The binder covers a stretch of ribosomal protein bL21 from Corynebacterium aurimucosum where several strands and a connecting loop present a mixture of hydrophobic and polar side chains. It is a 77-residue minibinder that meets this surface mainly with two helices.

Target: MYAIVKTGGKQYKVAEGDLVKVEKIEGEPGSSVALTPVLLVDGATVKSKAADLEKVSVSAEIVEQGKGPKIDILKYKNKTGYKRRLGHRQPVTTLKITGIK

Starting design: GPFFEIKKEPSKEKQELLRKRLRNMAEMHDVIIKYKFDGNIRVEVEGAPSEEDAYEVLDLAMILVAFELDIPYEPDQ

The two are predicted to dock like this:
Amino acid sequence: MYAIVKTGGKQYKVAEGDLVKVEKIEGEPGSSVALTPVLLVDGATVKSKAADLEKVSVSAEIVEQGKGPKIDILKYKNKTGYKRRLGHRQPVTTLKITGIK
Amino acid sequence: GPFFEIKKEPSKEKQELLRKRLRNMAEMHDVIIKYKFDGNIRVEVEGAPSEEDAYEVLDLAMILVAFELDIPYEPDQ
Repeated sequence: MYAIVKTGGKQYKVAEGDLVKVEKIEGEPGSSVALTPVLLVDGATVKSKAADLEKVSVSAEIVEQGKGPKIDILKYKNKTGYKRRLGHRQPVTTLKITGIK
Repeated sequence: GPFFEIKKEPSKEKQELLRKRLRNMAEMHDVIIKYKFDGNIRVEVEGAPSEEDAYEVLDLAMILVAFELDIPYEPDQ
């Protein structure tokens, strides 16, 4: 069984016990958060209507506040103006999915 | 009606699972979902009360297929 959750404008596939890196959510490690389900998938069964999903609870615990992968800065000589930022990393929150009910 | 196509051939086991899930979604939303697994995945929604409702169901179907098959999902077209 897994759920698709939406947070920070992005969607993530989560199952109980997973560690998932998402866009930053405010809170300290050890805090509990609820995630908004878009779909619940259990074998052949799908819940996708909003009314049914309101009964679904996706719970997670914040494990770590950190930074995502580095985004490189590209420099071009006399070519297209593409540039990448060296060393920039977006804030991310690592969650442990504690339950989908 | 509105449709999407993905160039992906899932295993026969995944195809059957997706068929069951798409049928379940069609019943839940009271629409017709047509699907074909033939080297491509094609999914089409018919019978929705409005075009907006049809696109909403199609988007849910795309999420369902993409995340099951670990295909990068981009919500904007």

The binder's first helix lies along target residues 43 to 49, while the second faces Y2, I4, Q11 to K13, L39 and V46. All structures and changes in binding described here are predicted, not measured. Each variant is compared with the working design, the best so far. Swaps always name binder residues.

## Variant 1: E68P

E68, in the second helix, hydrogen bonds to target Y2. Predicted binding after E68P is greatly reduced, and the complex cannot be modelled reliably. Proline cannot make that side-chain bond and also tends to break helices, so either effect could be responsible.

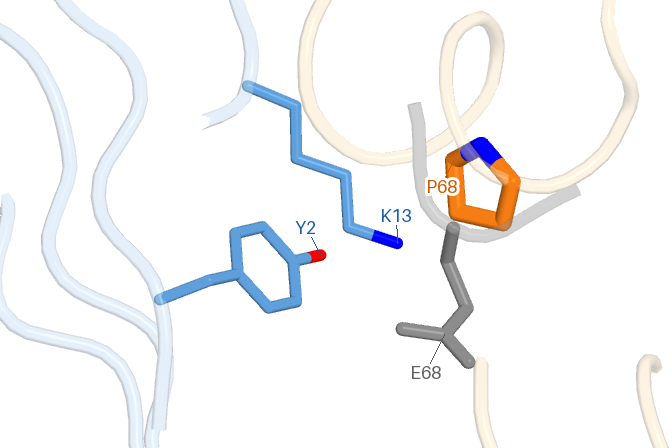
E68P beside target Y2 and K13, with the old side chain gray, the new one orange and target residues blue. The close-ups each come from a single predicted structure, whose polar contacts are dashed; only those that persist from model to model count as bonds in the text.

## Variant 2: H29Y/I63L/E68R/Y73F

H29 hydrogen bonds to target S48 and rests against S48 and K49. I63 contacts target I4 and L39, E68 bonds to Y2, and Y73 touches Q11. The outcome is a large predicted loss of binding, with no dependable placement of the binder. Changing E68 again is suspect, but four simultaneous swaps leave the cause open.

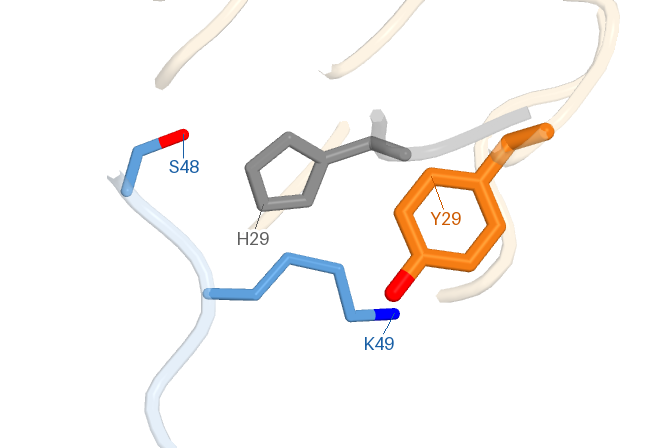
H29Y near target S48 and K49, with the variant laid onto the earlier design's pose.

## Variant 3: E74Q

E74, in the loop after the second helix, has no lasting contact with the target. With E74Q, the variant is predicted to outperform the working design, and replaces it. Q74 lies against target K10 and hydrogen bonds to the backbone of Q11, while binder I63 also gains contact with Q11. An amide can donate a hydrogen bond where a carboxylate cannot, which may help secure this loop.

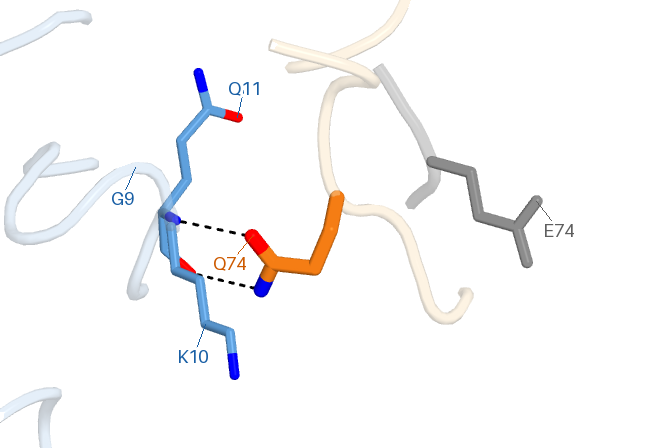
E74Q beside target G9, K10 and Q11.

## Variant 4: M28E/H29I/L64A/E68A

M28 lies across target K47, S48 and K49, beside H29 and its bond to S48. L64 contacts target V46, and E68 bonds to Y2. Modelled binding falls sharply, and no convincing complex emerges. Two hydrogen-bonding side chains and some hydrophobic bulk disappear together, so no single swap can be blamed.

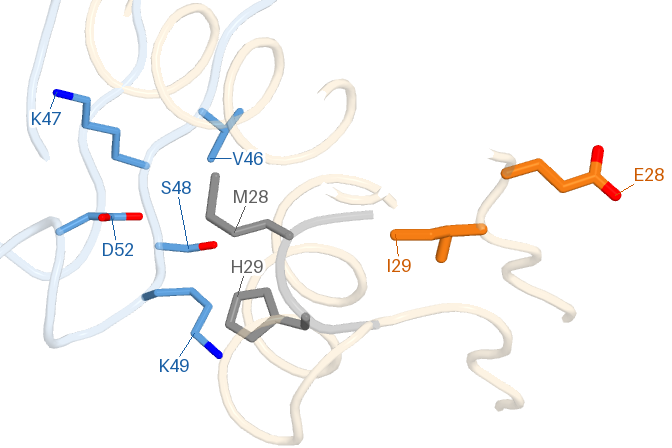
M28E and H29I near target V46 to K49 and D52, superimposed on the earlier design's pose.

## Variant 5: E68R

This time only E68, the partner of target Y2, changes. The result is a large loss of predicted binding, again without a trustworthy pose. Arginine suits helices, so backbone disruption is an unlikely explanation here. More probably the site favors a hydrogen-bond acceptor for Y2, and a positive charge near target K13 may add to the penalty.

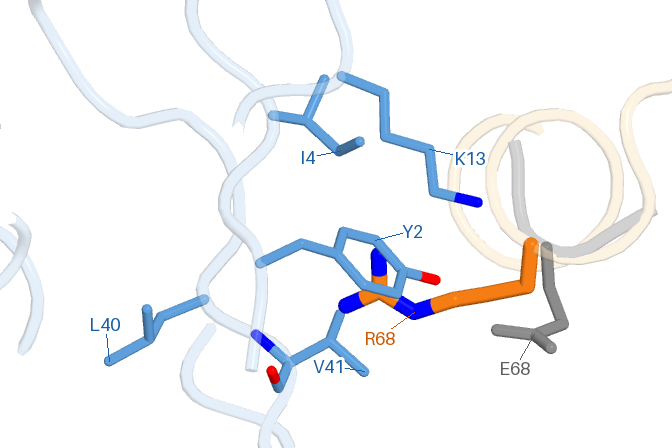
E68R among target Y2, I4, K13, L40 and V41, laid onto the earlier design's pose.

## Variant 6: I63L

I63 now contacts target I4, Q11 and L39. I63L is expected to roughly match the working design, which stays. L63 keeps only the Q11 contact, but binder L60 comes against L39, perhaps making up for the lost packing.

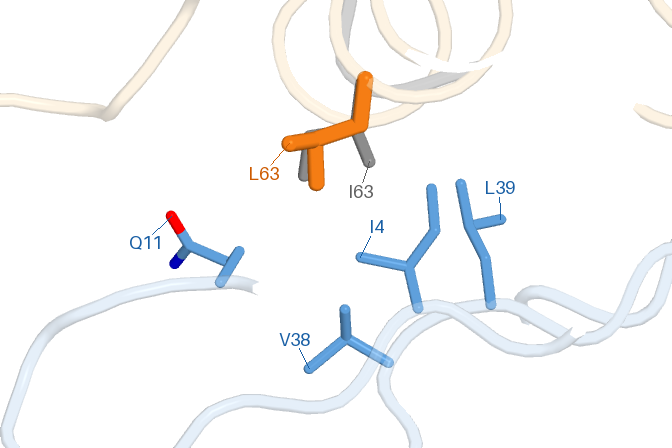
I63L beside target I4, Q11, V38 and L39.

## Variant 7: I63V

Valine shortens the same isoleucine, which touches target I4, Q11 and L39, by one carbon. Predicted binding is essentially unchanged, and I63 stays. V63 holds I4 and L39 but gives up Q11. This position seems to accept aliphatic side chains of several shapes.

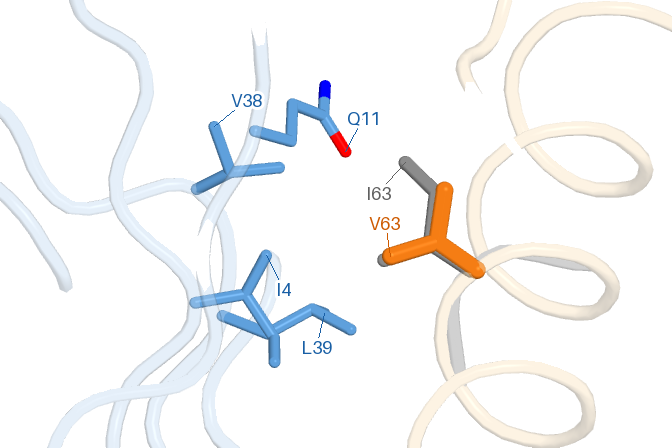
I63V beside target I4, Q11, V38 and L39.

## Variant 8: K8Y/P10V/R21Q/Q74E

Binder K8 and P10 make no persistent target contacts. R21 rests on target V41, A44 and V46 and bonds to the G43 backbone, while Q74 engages K10 and Q11. The outcome is a predicted loss of binding.

Y8 and V10 remain out of contact, and Q21 keeps everything but V41. E74 lets go of the target, and binder I63 and P75 lose Q11, although L60 gains L39. Undoing E74Q is a plausible cause, though it is not isolated here.

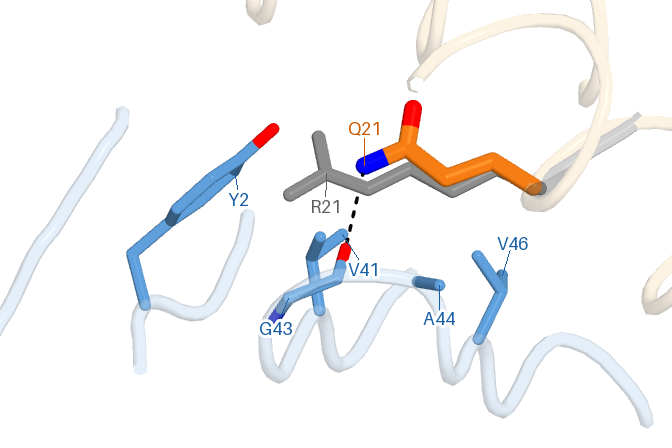
R21Q near target Y2, V41, G43, A44 and V46.

## Variant 9: M25L

M25, in the first helix, only grazes target L39, V46 and S48. After M25L, the working design remains the better predicted binder. L25 just brushes S48 and binder L60 gains L39, but E68 loses its bond to target Y2 and F67 its backbone bond to K13. The branched leucine may shift how the helices sit, disturbing contacts some distance away.

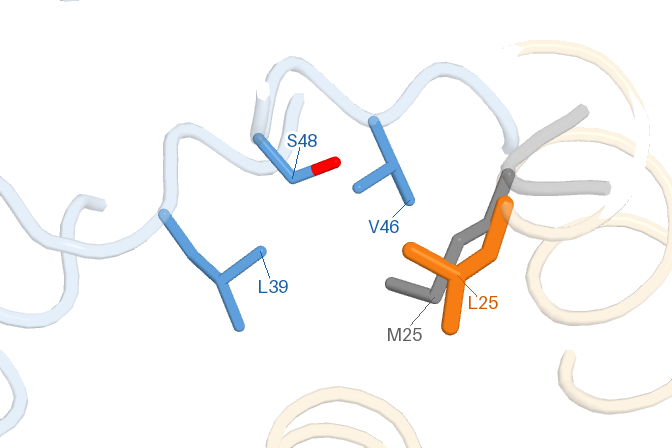
M25L beside target L39, V46 and S48.

## Variant 10: E68M

Methionine replaces the glutamate that bonds to target Y2. Computed binding drops steeply, and the binder's position becomes uncertain. Methionine is helix-friendly, uncharged and similar in length, so the simplest reading of all three single swaps here is that the carboxylate itself matters.

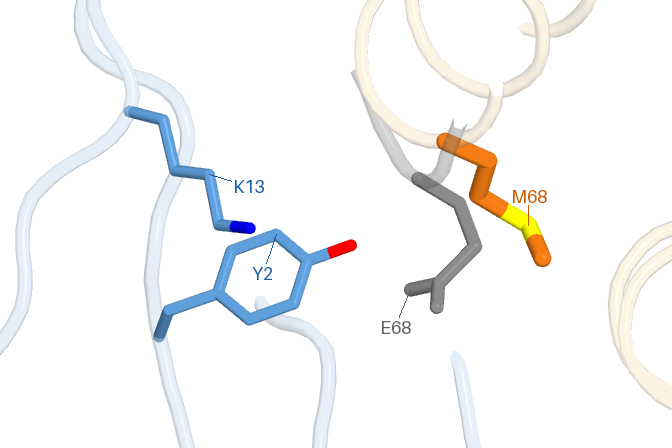
E68M beside target Y2 and K13.

## Variant 11: R21E/I63M/L64D/Q77M

R21 contacts target V41, G43, A44 and V46. I63 touches I4, Q11 and L39, L64 touches V46, and the terminal Q77 has no regular partner. The prediction is a large loss of binding, with no reliable complex to inspect. Putting acids at 21 and 64 against a hydrophobic patch is probably costly, but the effects cannot be separated.

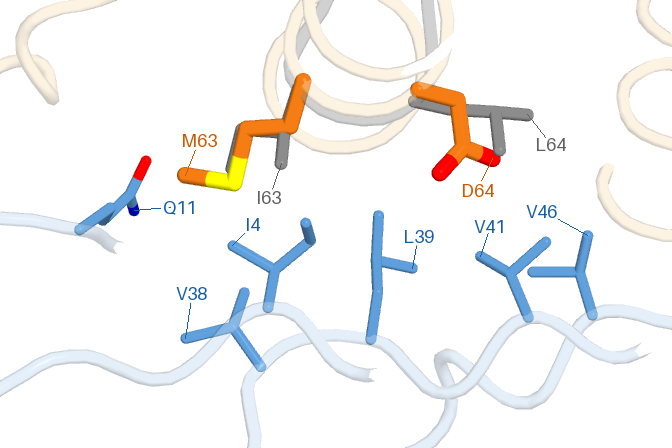
I63M and L64D near target I4, Q11, V38, L39, V41 and V46, superimposed on the earlier design's pose.

## Variant 12: R21Q

Here R21 changes alone, from an arginine that covers target V41, A44 and V46 and bonds to the G43 backbone. The variant is predicted to bind better and becomes the working design. Q21 retains the G43 bond and the contacts with A44 and V46, dropping V41. The contacts do not explain the gain, though a neutral amide may be easier to bury here than a charge. The loss in variant 8 therefore probably came from its other swaps.

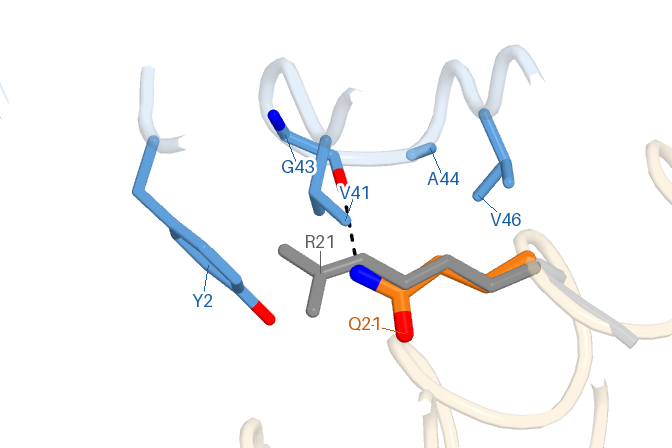
R21Q on its own, near target Y2, V41, G43, A44 and V46.

## Variant 13: L64I

L64 sits against target L39 and V46 in the working design. Predicted binding after L64I is much reduced. I64 touches V41 and V46, and binder L60 picks up L39, but F67 loses its backbone bond to target K13 and D70 its salt bridge with the same lysine. Branching closer to the backbone may reseat the helix, suggesting that shape matters here as well as hydrophobicity.

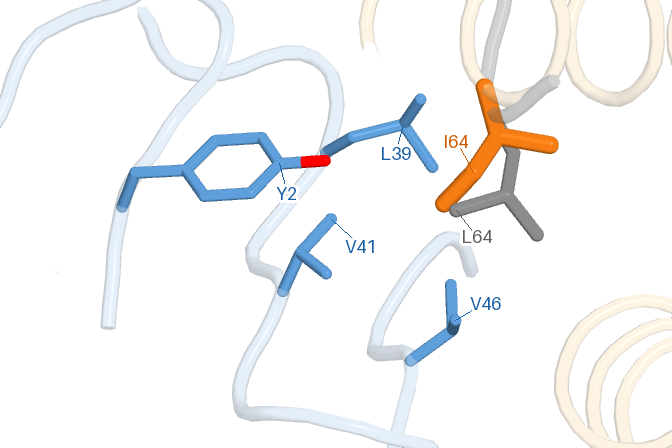
L64I among target Y2, L39, V41 and V46.

## Variant 14: L60Y

L60, in the second helix, makes only glancing contact with target V38, L39 and S48. The outcome of L60Y is a loss of modelled binding. Y60 lies against S48 and hydrogen bonds to its backbone, so the new contacts do not account for the result. The ring may simply be too bulky.

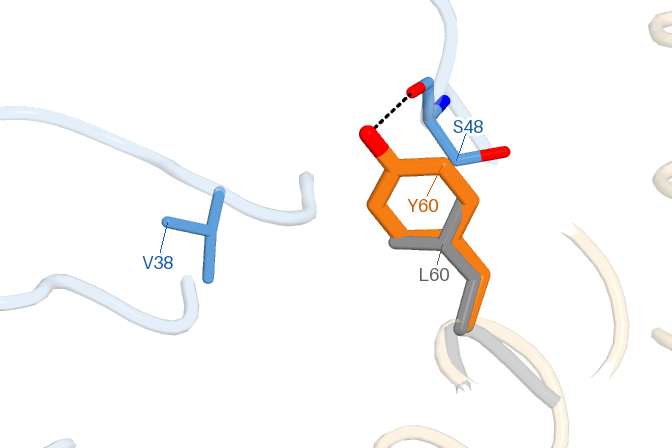
L60Y beside target V38 and S48.

## Variant 15: E5I/K7P/M28S/G47K

Binder E5 and G47, both in strands, and K7, in a loop, have no stable target contacts. M28 spans target K47, S48 and K49. This variant is predicted to outperform the working design, and all four swaps are carried forward. S28 touches only K49, and the other three still make no steady contact. The interface offers no clear explanation. An effect on the binder's own fold is possible, but no single swap can be credited.

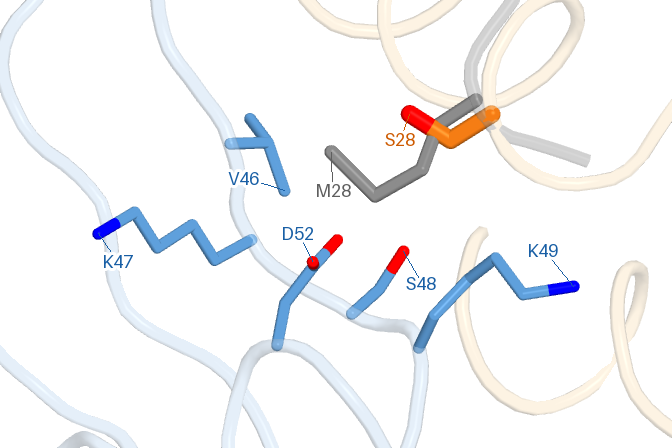
M28S near target V46 to K49 and D52.

## Variant 16: N24S/S28N/V57I/Y73F

N24 hydrogen bonds to the backbone of target V46, and S28 touches K49. V57 and, by now, Y73 lack steady contacts. Predicted binding is reduced, so the working design stays.

S24 keeps the V46 bond and adds contact with T45, while N28 bonds to target D52 and the backbones of S48 and K49. I57 remains out of contact, F73 grazes Q11, and binder L60 gains L39. The richer contacts leave the loss unexplained, although new hydrogen bonds must always repay the cost of displacing water.

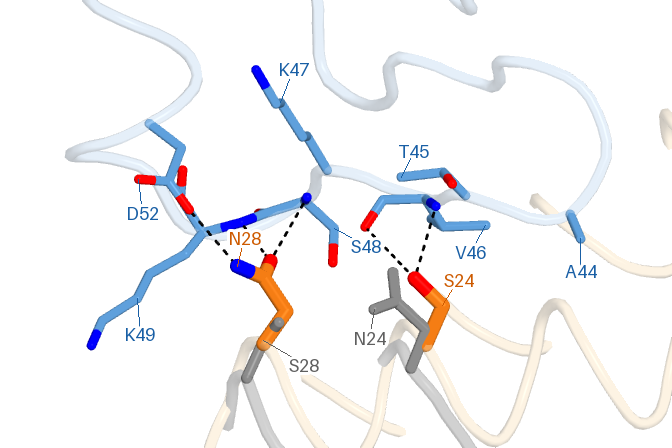
S28N and N24S along target A44 to K49 and D52.

## What the target wants

The best design is variant 15, which carries E5I/K7P/R21Q/M28S/G47K/E74Q. It is predicted to bind far better than the start, with a confidently modelled interface.

Final design: GPFFIIPKEPSKEKQELLRKQLRNMAESHDVIIKYKFDGNIRVEVEKAPSEEDAYEVLDLAMILVAFELDIPYQPDQ

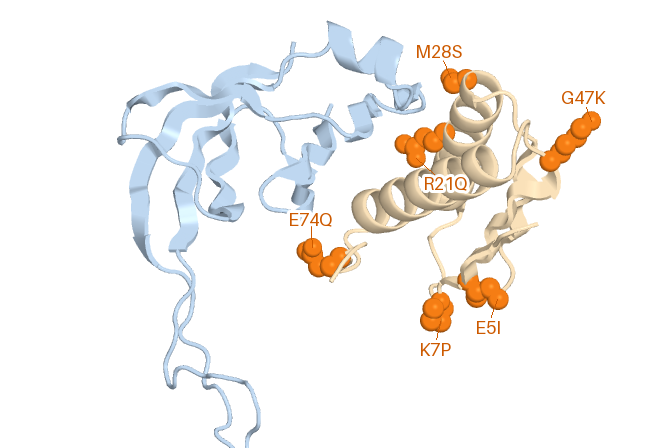
The final complex, with the target pale blue, the binder pale orange and side chains that differ from the start as orange spheres.

On the binder's second helix, the predictions favor glutamate at 68 for target Y2 and leucine at 64 against V46. Position 63 accepts isoleucine, leucine or valine. F67 covers target I4 and Q11 to K13, and D70 pairs with K13, though neither was varied. In the following loop, glutamine is preferred to glutamate at 74, beside target K10.

On the first helix, the predictions favor glutamine over arginine at 21, bonded to the target's G43 backbone. N24 bonds to the V46 backbone and H29 to S48, but neither was tested alone. A small serine is compatible with position 28.

The swaps to avoid are those that remove the carboxylate at 68, put isoleucine at 64, or replace the lightly touching M25 and L60 with leucine and tyrosine respectively. Extra contacts alone do not ensure better predicted binding, and the models favor keeping the existing links to target Y2 and K13 intact.